Antibody Fv designs against small ribosomal subunit protein uS15

Target, uS15: MYLDQKEKEDIFTKHGKGAKDTGSAEGQIALFTYRINHLTGHLKKNRKDYNTERSLVKLVGKRRSLLDYLTKKDVLRYRAIVKELGLRK

Starting Fv, with heavy chain (HC) and light chain (LC) each numbered sequentially: VH: QVQLQQPGAELVRPGASVKLSCKASGYIFTEYLMNWFKQRPDQGLEWIGRIIPVNGIPHYNQKFKDKAILTVDRSSSTAYMQLSSLTSEDSAVYYCTRENVSDDDDNPLDYWGQGTSVTVSS VL: DVVMTQTPLSLPVSLGDQASISCRSSQTVQDSNGNTYLHWYLQKPGQSPKLLIYKVSNRASGVPDRFSGSGSGTDFTLKISRVEAEDLGVYFCSQDLESPLTFGGGTKLEIK

The two are predicted to dock like this:
Amino acid sequence: MYLDQKEKEDIFTKHGKGAKDTGSAEGQIALFTYRINHLTGHLKKNRKDYNTERSLVKLVGKRRSLLDYLTKKDVLRYRAIVKELGLRK
Amino acid sequence: QVQLQQPGAELVRPGASVKLSCKASGYIFTEYLMNWFKQRPDQGLEWIGRIIPVNGIPHYNQKFKDKAILTVDRSSSTAYMQLSSLTSEDSAVYYCTRENVSDDDDNPLDYWGQGTSVTVSS
Amino acid sequence: DVVMTQTPLSLPVSLGDQASISCRSSQTVQDSNGNTYLHWYLQKPGQSPKLLIYKVSNRASGVPDRFSGSGSGTDFTLKISRVEAEDLGVYFCSQDLESPLTFGGGTKLEIK
Repeated sequence: MYLDQKEKEDIFTKHGKGAKDTGSAEGQIALFTYRINHLTGHLKKNRKDYNTERSLVKLVGKRRSLLDYLTKKDVLRYRAIVKELGLRK
Repeated sequence: QVQLQQPGAELVRPGASVKLSCKASGYIFTEYLMNWFKQRPDQGLEWIGRIIPVNGIPHYNQKFKDKAILTVDRSSSTAYMQLSSLTSEDSAVYYCTRENVSDDDDNPLDYWGQGTSVTVSS
Repeated sequence: DVVMTQTPLSLPVSLGDQASISCRSSQTVQDSNGNTYLHWYLQKPGQSPKLLIYKVSNRASGVPDRFSGSGSGTDFTLKISRVEAEDLGVYFCSQDLESPLTFGGGTKLEIK
């Protein structure tokens, strides 16, 4: 597991409604963003890691689904988390 | 609705380089992997490599690591392959193809471009 | 590299006949979770390959049910129950469990 329990709690504290708000869309979007960035760094050092390549792209799709959900539910929350995490496209 | 648009033909001189394009439409470019293949009539299909569009990290077949450079332009949803130091052995049809990695349906190479015919001649 | 061996290289048939194409991998193409990364493509003359069957037996969208795939271990088969003129071309099997991705040499399905 490339995120320990403390790191996950810190993400939900920053971006969700608290350390125990593991179901919030913002917290999950932030978690996926952290994982994507971590796997990107890993691949820069290990360019032949086939499973990581596929896993990274799957996470991008999952994050997009959450962003689409948030856009439909509350566009202001969507814009806030996109700005907070520095997301492009 | 998914399309991968490739130019039909490129005529190039030996020793030169060529940059082949593959413009994607009808899907979210960064949610799939992009693969490139070489096909000559007598040798079938050879995998050149793939690239992760969201971060631009390529993964090459060792055979092609000194021949091909894979890149992407996310703003135009376009993948590129540059071939260098061209010889007659590089004359072939080159395909781009989308690799699906979704949890629901893992269809590896579900859409292909029409291919670019590269001819290397003096 | 995982070598994909197809037989026959050429398969002459009459329209309406059943056709059977074999593919053998030099090593397993099944991962530790039980997924088998064996796929079939059809390339008609002058066209790009088109996905027919993925993960051994799943038909891609729009592929008629006269196409079926089967197999396990290292031995796989594509069957066409009633060959039609639109089925003619070169069939490839492929694997994408191991890098590099590899294709078989192809089987040309043609009219007797």

All structures here are predictions, and the effect of each mutation is inferred from the modelled interface rather than measured.

Design 1. The HC p.Glu31Asp variant is predicted to bind the target better than the starting Fv. In CDR-H1, the glutamate lies against target Gly61 and Arg64, whereas the aspartate forms a salt bridge with Arg64. The shorter side chain presumably places its charge better, outweighing lost contacts such as the hydrogen bond from HC Asn55 to target Thr40. This becomes the running best.

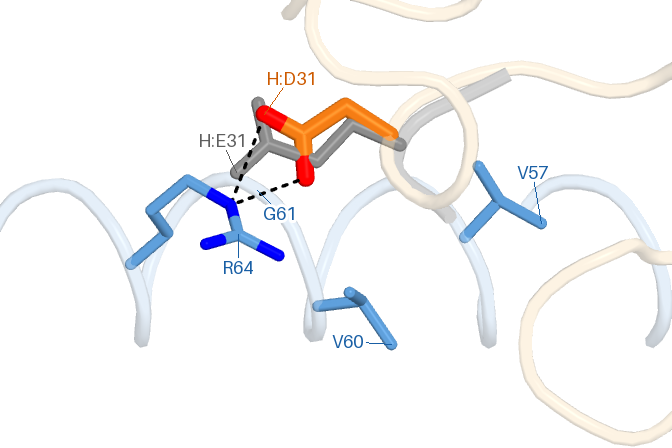
HC p.Glu31Asp near target Gly61 and Arg64, with the old side chain gray, the new one orange and target residues blue. These views use one predicted model apiece and draw its polar contacts as dashes; the text counts only contacts that most of the models share.

Design 2. Predicted binding strength for the LC p.Leu97Glu variant seems level with the running best. Leucine and glutamate both only graze target Tyr50, so this CDR-L3 position is probably too peripheral for the charge to matter. Leucine stays.

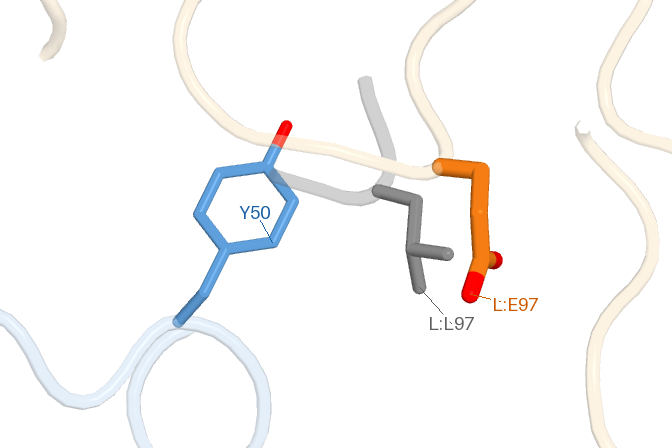
LC p.Leu97Glu beside target Tyr50.

Design 3. The HC p.Ile52Val variant probably binds less strongly in the model and is dropped. Both residues rest against target Glu53 from CDR-H2, and HC Asp106 even gains a salt bridge to target Arg54. Losing a methyl group may loosen the fit, but the contacts offer no clear explanation.

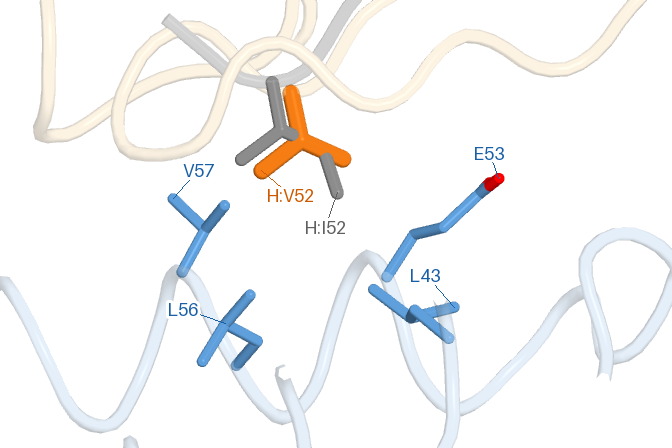
HC p.Ile52Val among target Leu43, Glu53, Leu56 and Val57.

Design 4. HC p.Asp31Ser + HC p.Arg50Ala + LC p.Asp96Thr + LC p.Leu97Val is expected to weaken binding greatly. The variant cannot be placed reliably on the target and is discarded. It removes three salt bridges: HC Asp31 to target Arg64, HC Arg50 to target Glu53, and LC Asp96 to target Arg54. That is a plausible cause, though the individual costs cannot be separated.

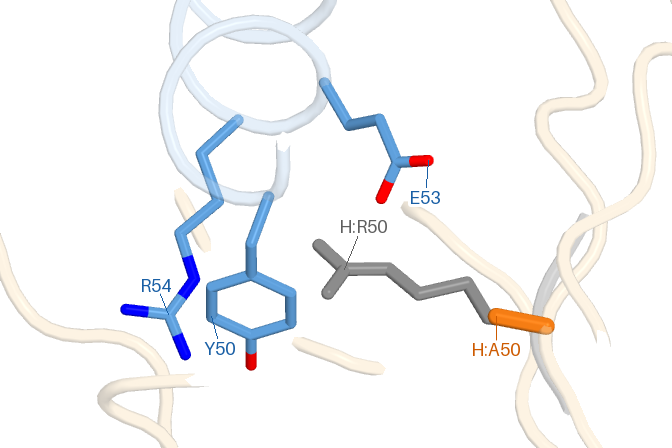
HC p.Arg50Ala laid onto the earlier pose, with target Tyr50, Glu53 and Arg54.

Design 5. For HC p.Arg50Glu, computed affinity is far lower than for the running best, and no convincing complex emerges. This CDR-H2 arginine stacks against and hydrogen-bonds to target Tyr50 while pairing with target Glu53. Glutamate might suit the nearby target Arg54, but it would also face Glu53 with a like charge, which appears to matter more. Arginine stays.

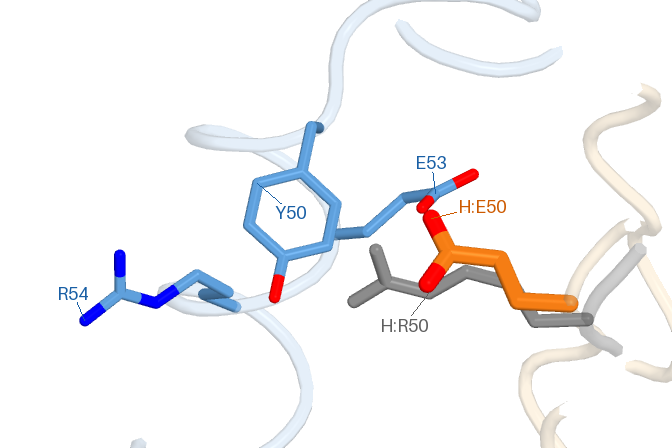
HC p.Arg50Glu with target Tyr50, Glu53 and Arg54.

Design 6. The HC p.Glu99Ser variant is predicted to bind worse, with its placement on the target uncertain. The CDR-H3 glutamate makes a hydrogen bond to target Tyr50 and a salt bridge to target Arg54. Serine is neutral and probably too short to reach either, so glutamate is kept.

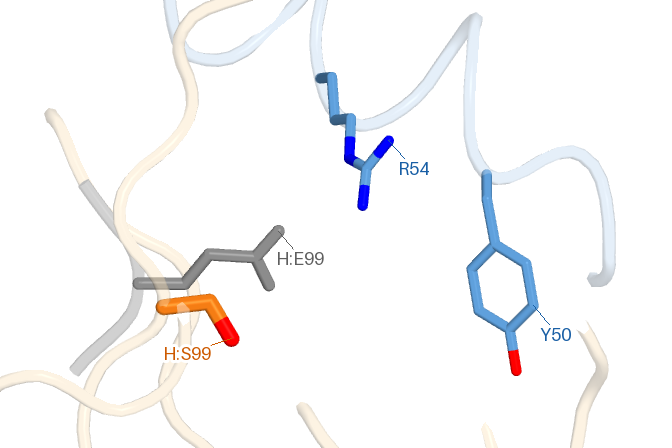
HC p.Glu99Ser with target Tyr50 and Arg54.

Design 7. Modelled binding strength for the HC p.Val54Tyr variant seems higher than for the running best. From CDR-H2, valine reaches only target Val60. Tyrosine keeps that contact, extends to target Ile36 and hydrogen-bonds to target Arg63, while HC Asp106 picks up a salt bridge to target Arg54. A ring with a polar tip seems well matched to a hydrophobic patch bordered by arginine. This is the new running best.

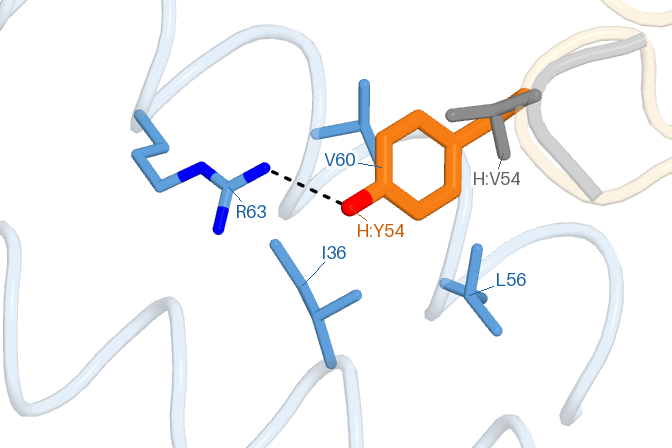
HC p.Val54Tyr among target Ile36, Leu56, Val60 and Arg63.

Design 8. The HC p.Leu33Asn variant probably binds far less strongly, as the prediction settles on no definite orientation. The CDR-H1 leucine sits against target Arg54 and Val57. Asparagine is similar in size but polar, and burying its amide against a valine is likely costly. Leucine is retained.

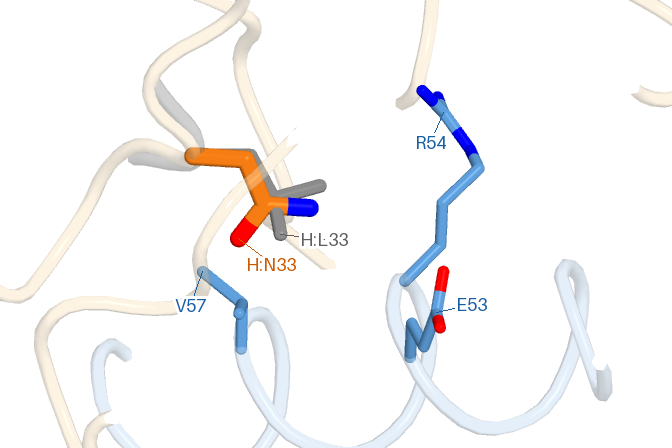
HC p.Leu33Asn laid onto the earlier pose, with target Glu53, Arg54 and Val57.

Design 9. HC p.Asp31Trp + HC p.Tyr54Met + HC p.His59Glu + LC p.Leu101Ile is expected to weaken binding sharply. No reliable complex is found, and the set is dropped. It gives up the salt bridge to target Arg64 and the hydrogen bond to target Arg63, puts an acid beside target Glu53, and reshapes an LC side chain lying on target Tyr50. Any of these could contribute.

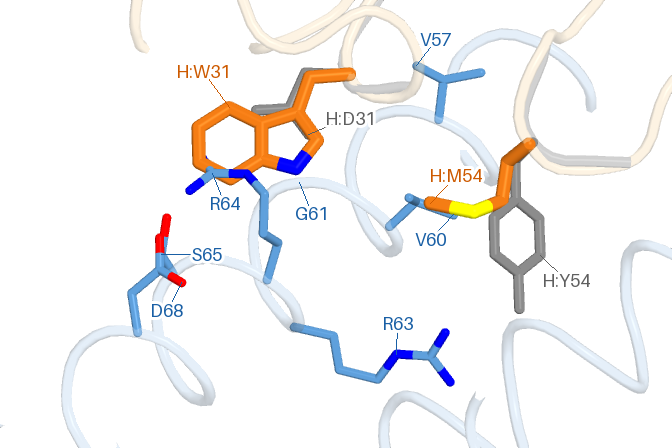
HC p.Asp31Trp + HC p.Tyr54Met laid onto the earlier pose, with target Val60, Gly61, Arg63 and Arg64.

Design 10. With HC p.Ile57Leu, predicted affinity is similar to that of the running best. This CDR-H2 side chain trades contact with target Leu43 for contact with target Lys44, apparently an even exchange along the same helix. Isoleucine stays.

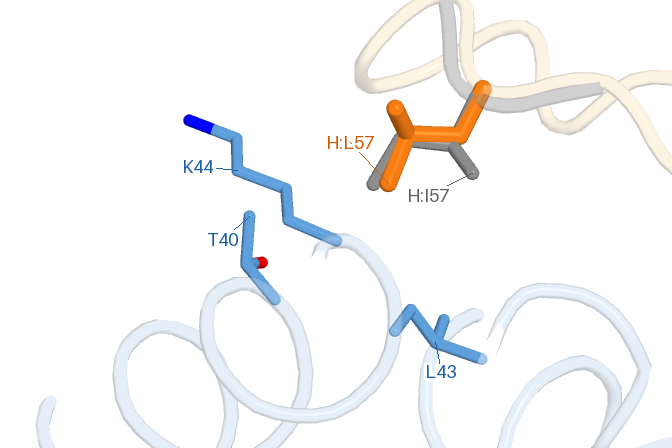
HC p.Ile57Leu against target Thr40, Leu43 and Lys44.

Design 11. The HC p.Asp31Val + HC p.Leu33His + HC p.His59Gln + HC p.Glu99Trp variant binds far worse in the prediction, which yields no trustworthy arrangement. The acids paired with target Arg64 and Arg54 are gone, and a polar ring replaces the leucine on target Val57. Designs 6 and 8 make positions 99 and 33 suspects, without isolating these substitutions. None is carried forward.

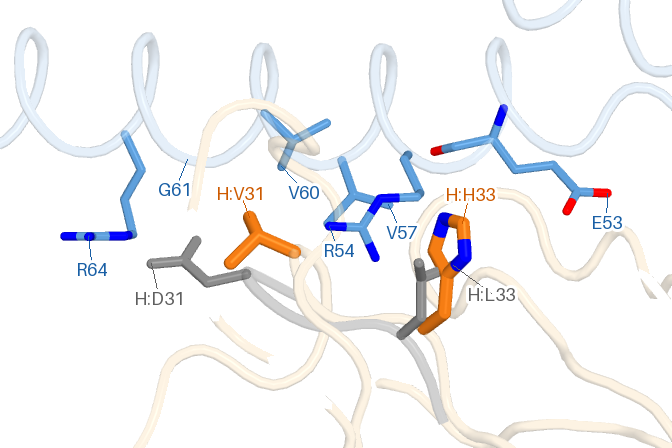
HC p.Asp31Val + HC p.Leu33His laid onto the earlier pose, with target Arg54, Val57, Gly61 and Arg64.

Design 12. Computed binding strength for the HC p.His59Lys variant seems level with the running best. The CDR-H2 histidine touches target Lys48 and hydrogen-bonds to target Glu53. Lysine forms a salt bridge with Glu53 but loses Lys48, and the two changes may cancel. Histidine remains.

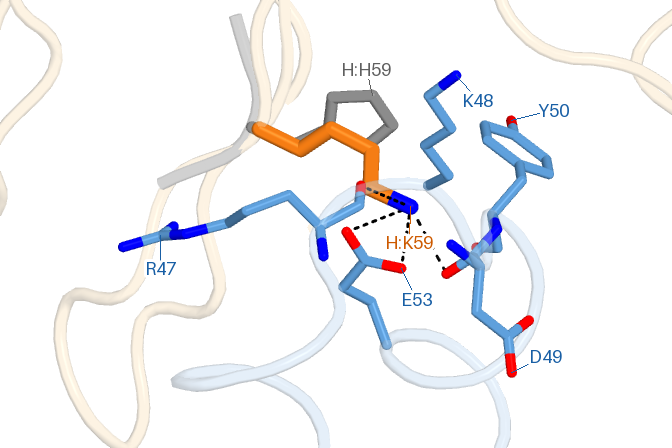
HC p.His59Lys with target Lys48, Tyr50 and Glu53.

Design 13. The HC p.Asp103Glu variant is predicted to bind about as strongly and is not adopted. The CDR-H3 aspartate pairs with target Lys58 and Lys62, while glutamate makes no persistent contact. Those salt bridges evidently add little, perhaps because they involve flexible, solvated lysines.

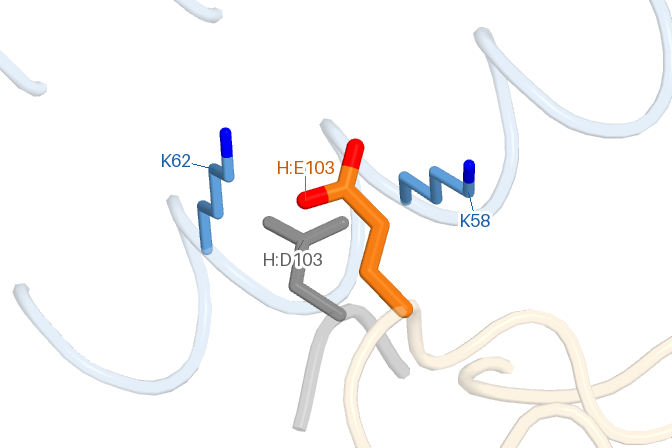
HC p.Asp103Glu near target Lys58 and Lys62.

Design 14. HC p.Arg50Ile is expected to weaken binding severely, leaving no well-defined complex. Isoleucine can neither pair with target Glu53 nor hydrogen-bond to target Tyr50. Since a neutral residue also fares badly, repulsion is unlikely to be the whole story in design 5, and the arginine's own interactions appear necessary. It stays.

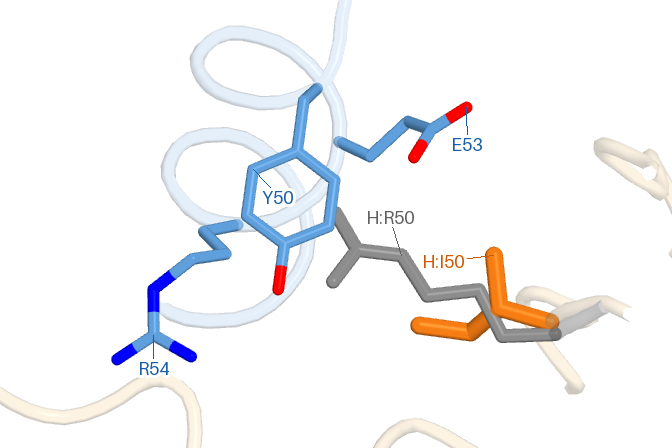
HC p.Arg50Ile laid onto the earlier pose, with target Tyr50, Glu53 and Arg54.

Design 15. For HC p.Tyr54Val + HC p.Pro58Ala + HC p.Asn107Ala + LC p.Gln30Leu, modelled affinity is lower than for the running best. Valine keeps target Val60 but loses Ile36 and Arg63, while the other three positions have little or no target contact. Given design 7, losing the tyrosine is the likeliest cause. The set is dropped.

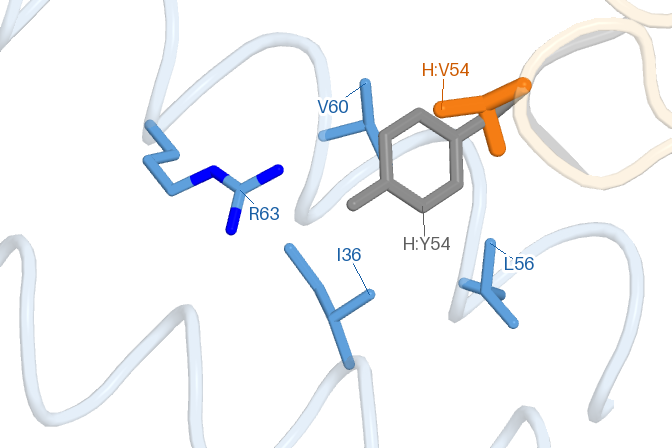
HC p.Tyr54Val among target Ile36, Leu56, Val60 and Arg63.

Design 16. The HC p.His59Gln + LC p.Gln30Leu + LC p.Asp96Leu + LC p.Leu97His variant is predicted to bind the target better. Like histidine, HC Gln59 touches target Lys48 and hydrogen-bonds to target Glu53. LC position 96 gives up a backbone hydrogen bond to target Tyr50 and now just brushes Tyr50 and Arg54. LC position 97 remains marginal, and LC position 30 makes no lasting contact. Elsewhere, HC Glu99 settles against target Tyr50, and HC Arg50 no longer crowds the like-charged target Arg54 but loses its hydrogen bond to the Tyr50 backbone. The contacts single out no one cause, and all four mutations enter the running best.

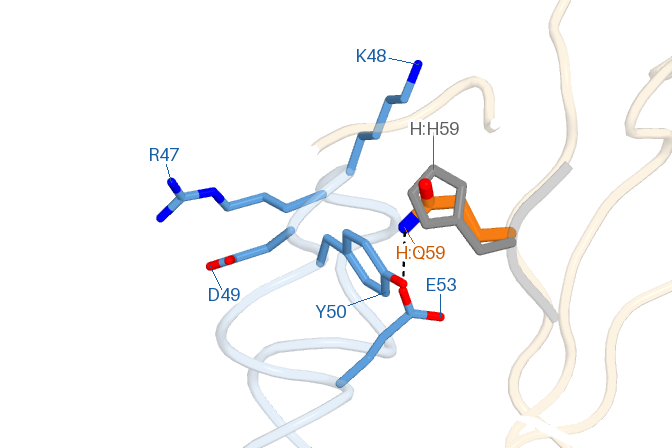
HC p.His59Gln with target Lys48, Tyr50 and Glu53.

Design 17. Predicted binding strength for the HC p.Tyr54Val + HC p.Gln59His + LC p.His97Leu + LC p.Glu98Gln variant seems far lower than for the running best. Contacts with target Ile36 and Arg63 disappear again, although HC His59 keeps the hydrogen bond to target Glu53. Both LC positions only graze target Tyr50 beforehand, and Gln98 loses even that. The missing tyrosine probably contributes, but the contacts do not fully explain so large a drop. The running best stands.

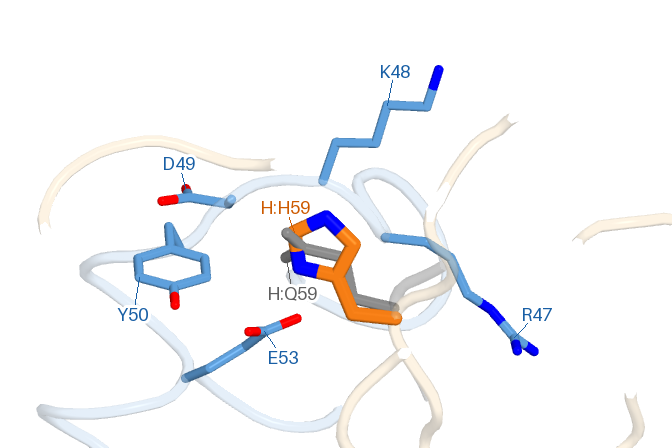
HC p.Gln59His with target Lys48, Tyr50 and Glu53.

Design 18. The HC p.Pro58Ala variant probably binds as strongly in the model. The CDR-H2 proline has no stable target contact and alanine scarcely reaches target Arg47, consistent with a position outside the core of the interface. Proline is kept.

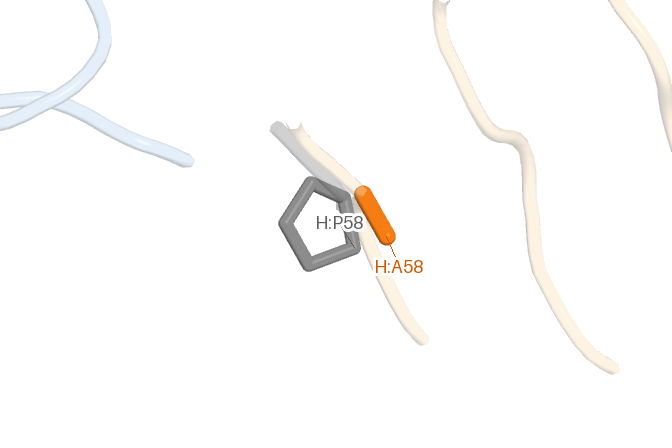
HC p.Pro58Ala, with no target residue close enough to be drawn.

The best overall is design 16, carrying HC p.Glu31Asp + HC p.Val54Tyr + HC p.His59Gln + LC p.Gln30Leu + LC p.Asp96Leu + LC p.Leu97His. It is predicted to bind far better than the starting Fv, with moderate confidence in the interface.

Final sequence: VH: QVQLQQPGAELVRPGASVKLSCKASGYIFTDYLMNWFKQRPDQGLEWIGRIIPYNGIPQYNQKFKDKAILTVDRSSSTAYMQLSSLTSEDSAVYYCTRENVSDDDDNPLDYWGQGTSVTVSS VL: DVVMTQTPLSLPVSLGDQASISCRSSQTVLDSNGNTYLHWYLQKPGQSPKLLIYKVSNRASGVPDRFSGSGSGTDFTLKISRVEAEDLGVYFCSQLHESPLTFGGGTKLEIK

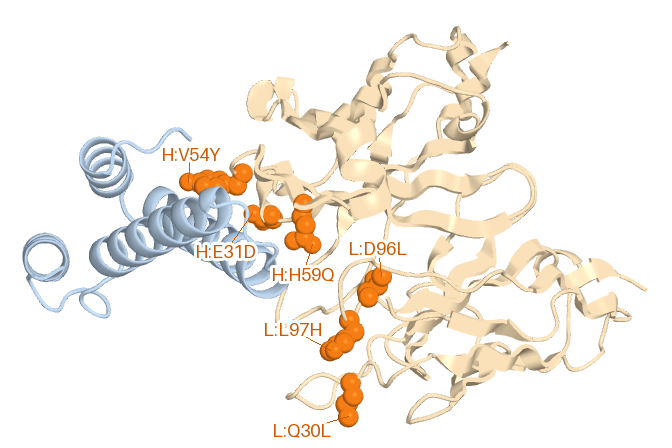
The final complex, with the target pale blue, the binder pale orange and side chains that differ from the start as orange spheres.

On this largely helical, basic face of uS15, the predictions favor an interface carried mainly by the heavy chain. Its center wants arginine at HC 50 for target Glu53 and Tyr50, glutamate at HC 99 near target Tyr50 and Arg54, and hydrophobic leucine at HC 33 and isoleucine at HC 52 around target Val57. Farther along, aspartate at HC 31 pairs with target Arg64, and tyrosine at HC 54 covers target Ile36 and Val60 while reaching Arg63. HC 59 appears to accept various hydrogen-bond donors toward target Glu53, with glutamine in the best design. There is some latitude at HC 57, 58 and 103 and at LC 97, and the acid at LC 96 is dispensable, at least alongside the other mutations of design 16. The predictions argue against removing or reversing the charge at HC 50, making HC 33 polar, or shortening the side chains at HC 52, 54 and 99.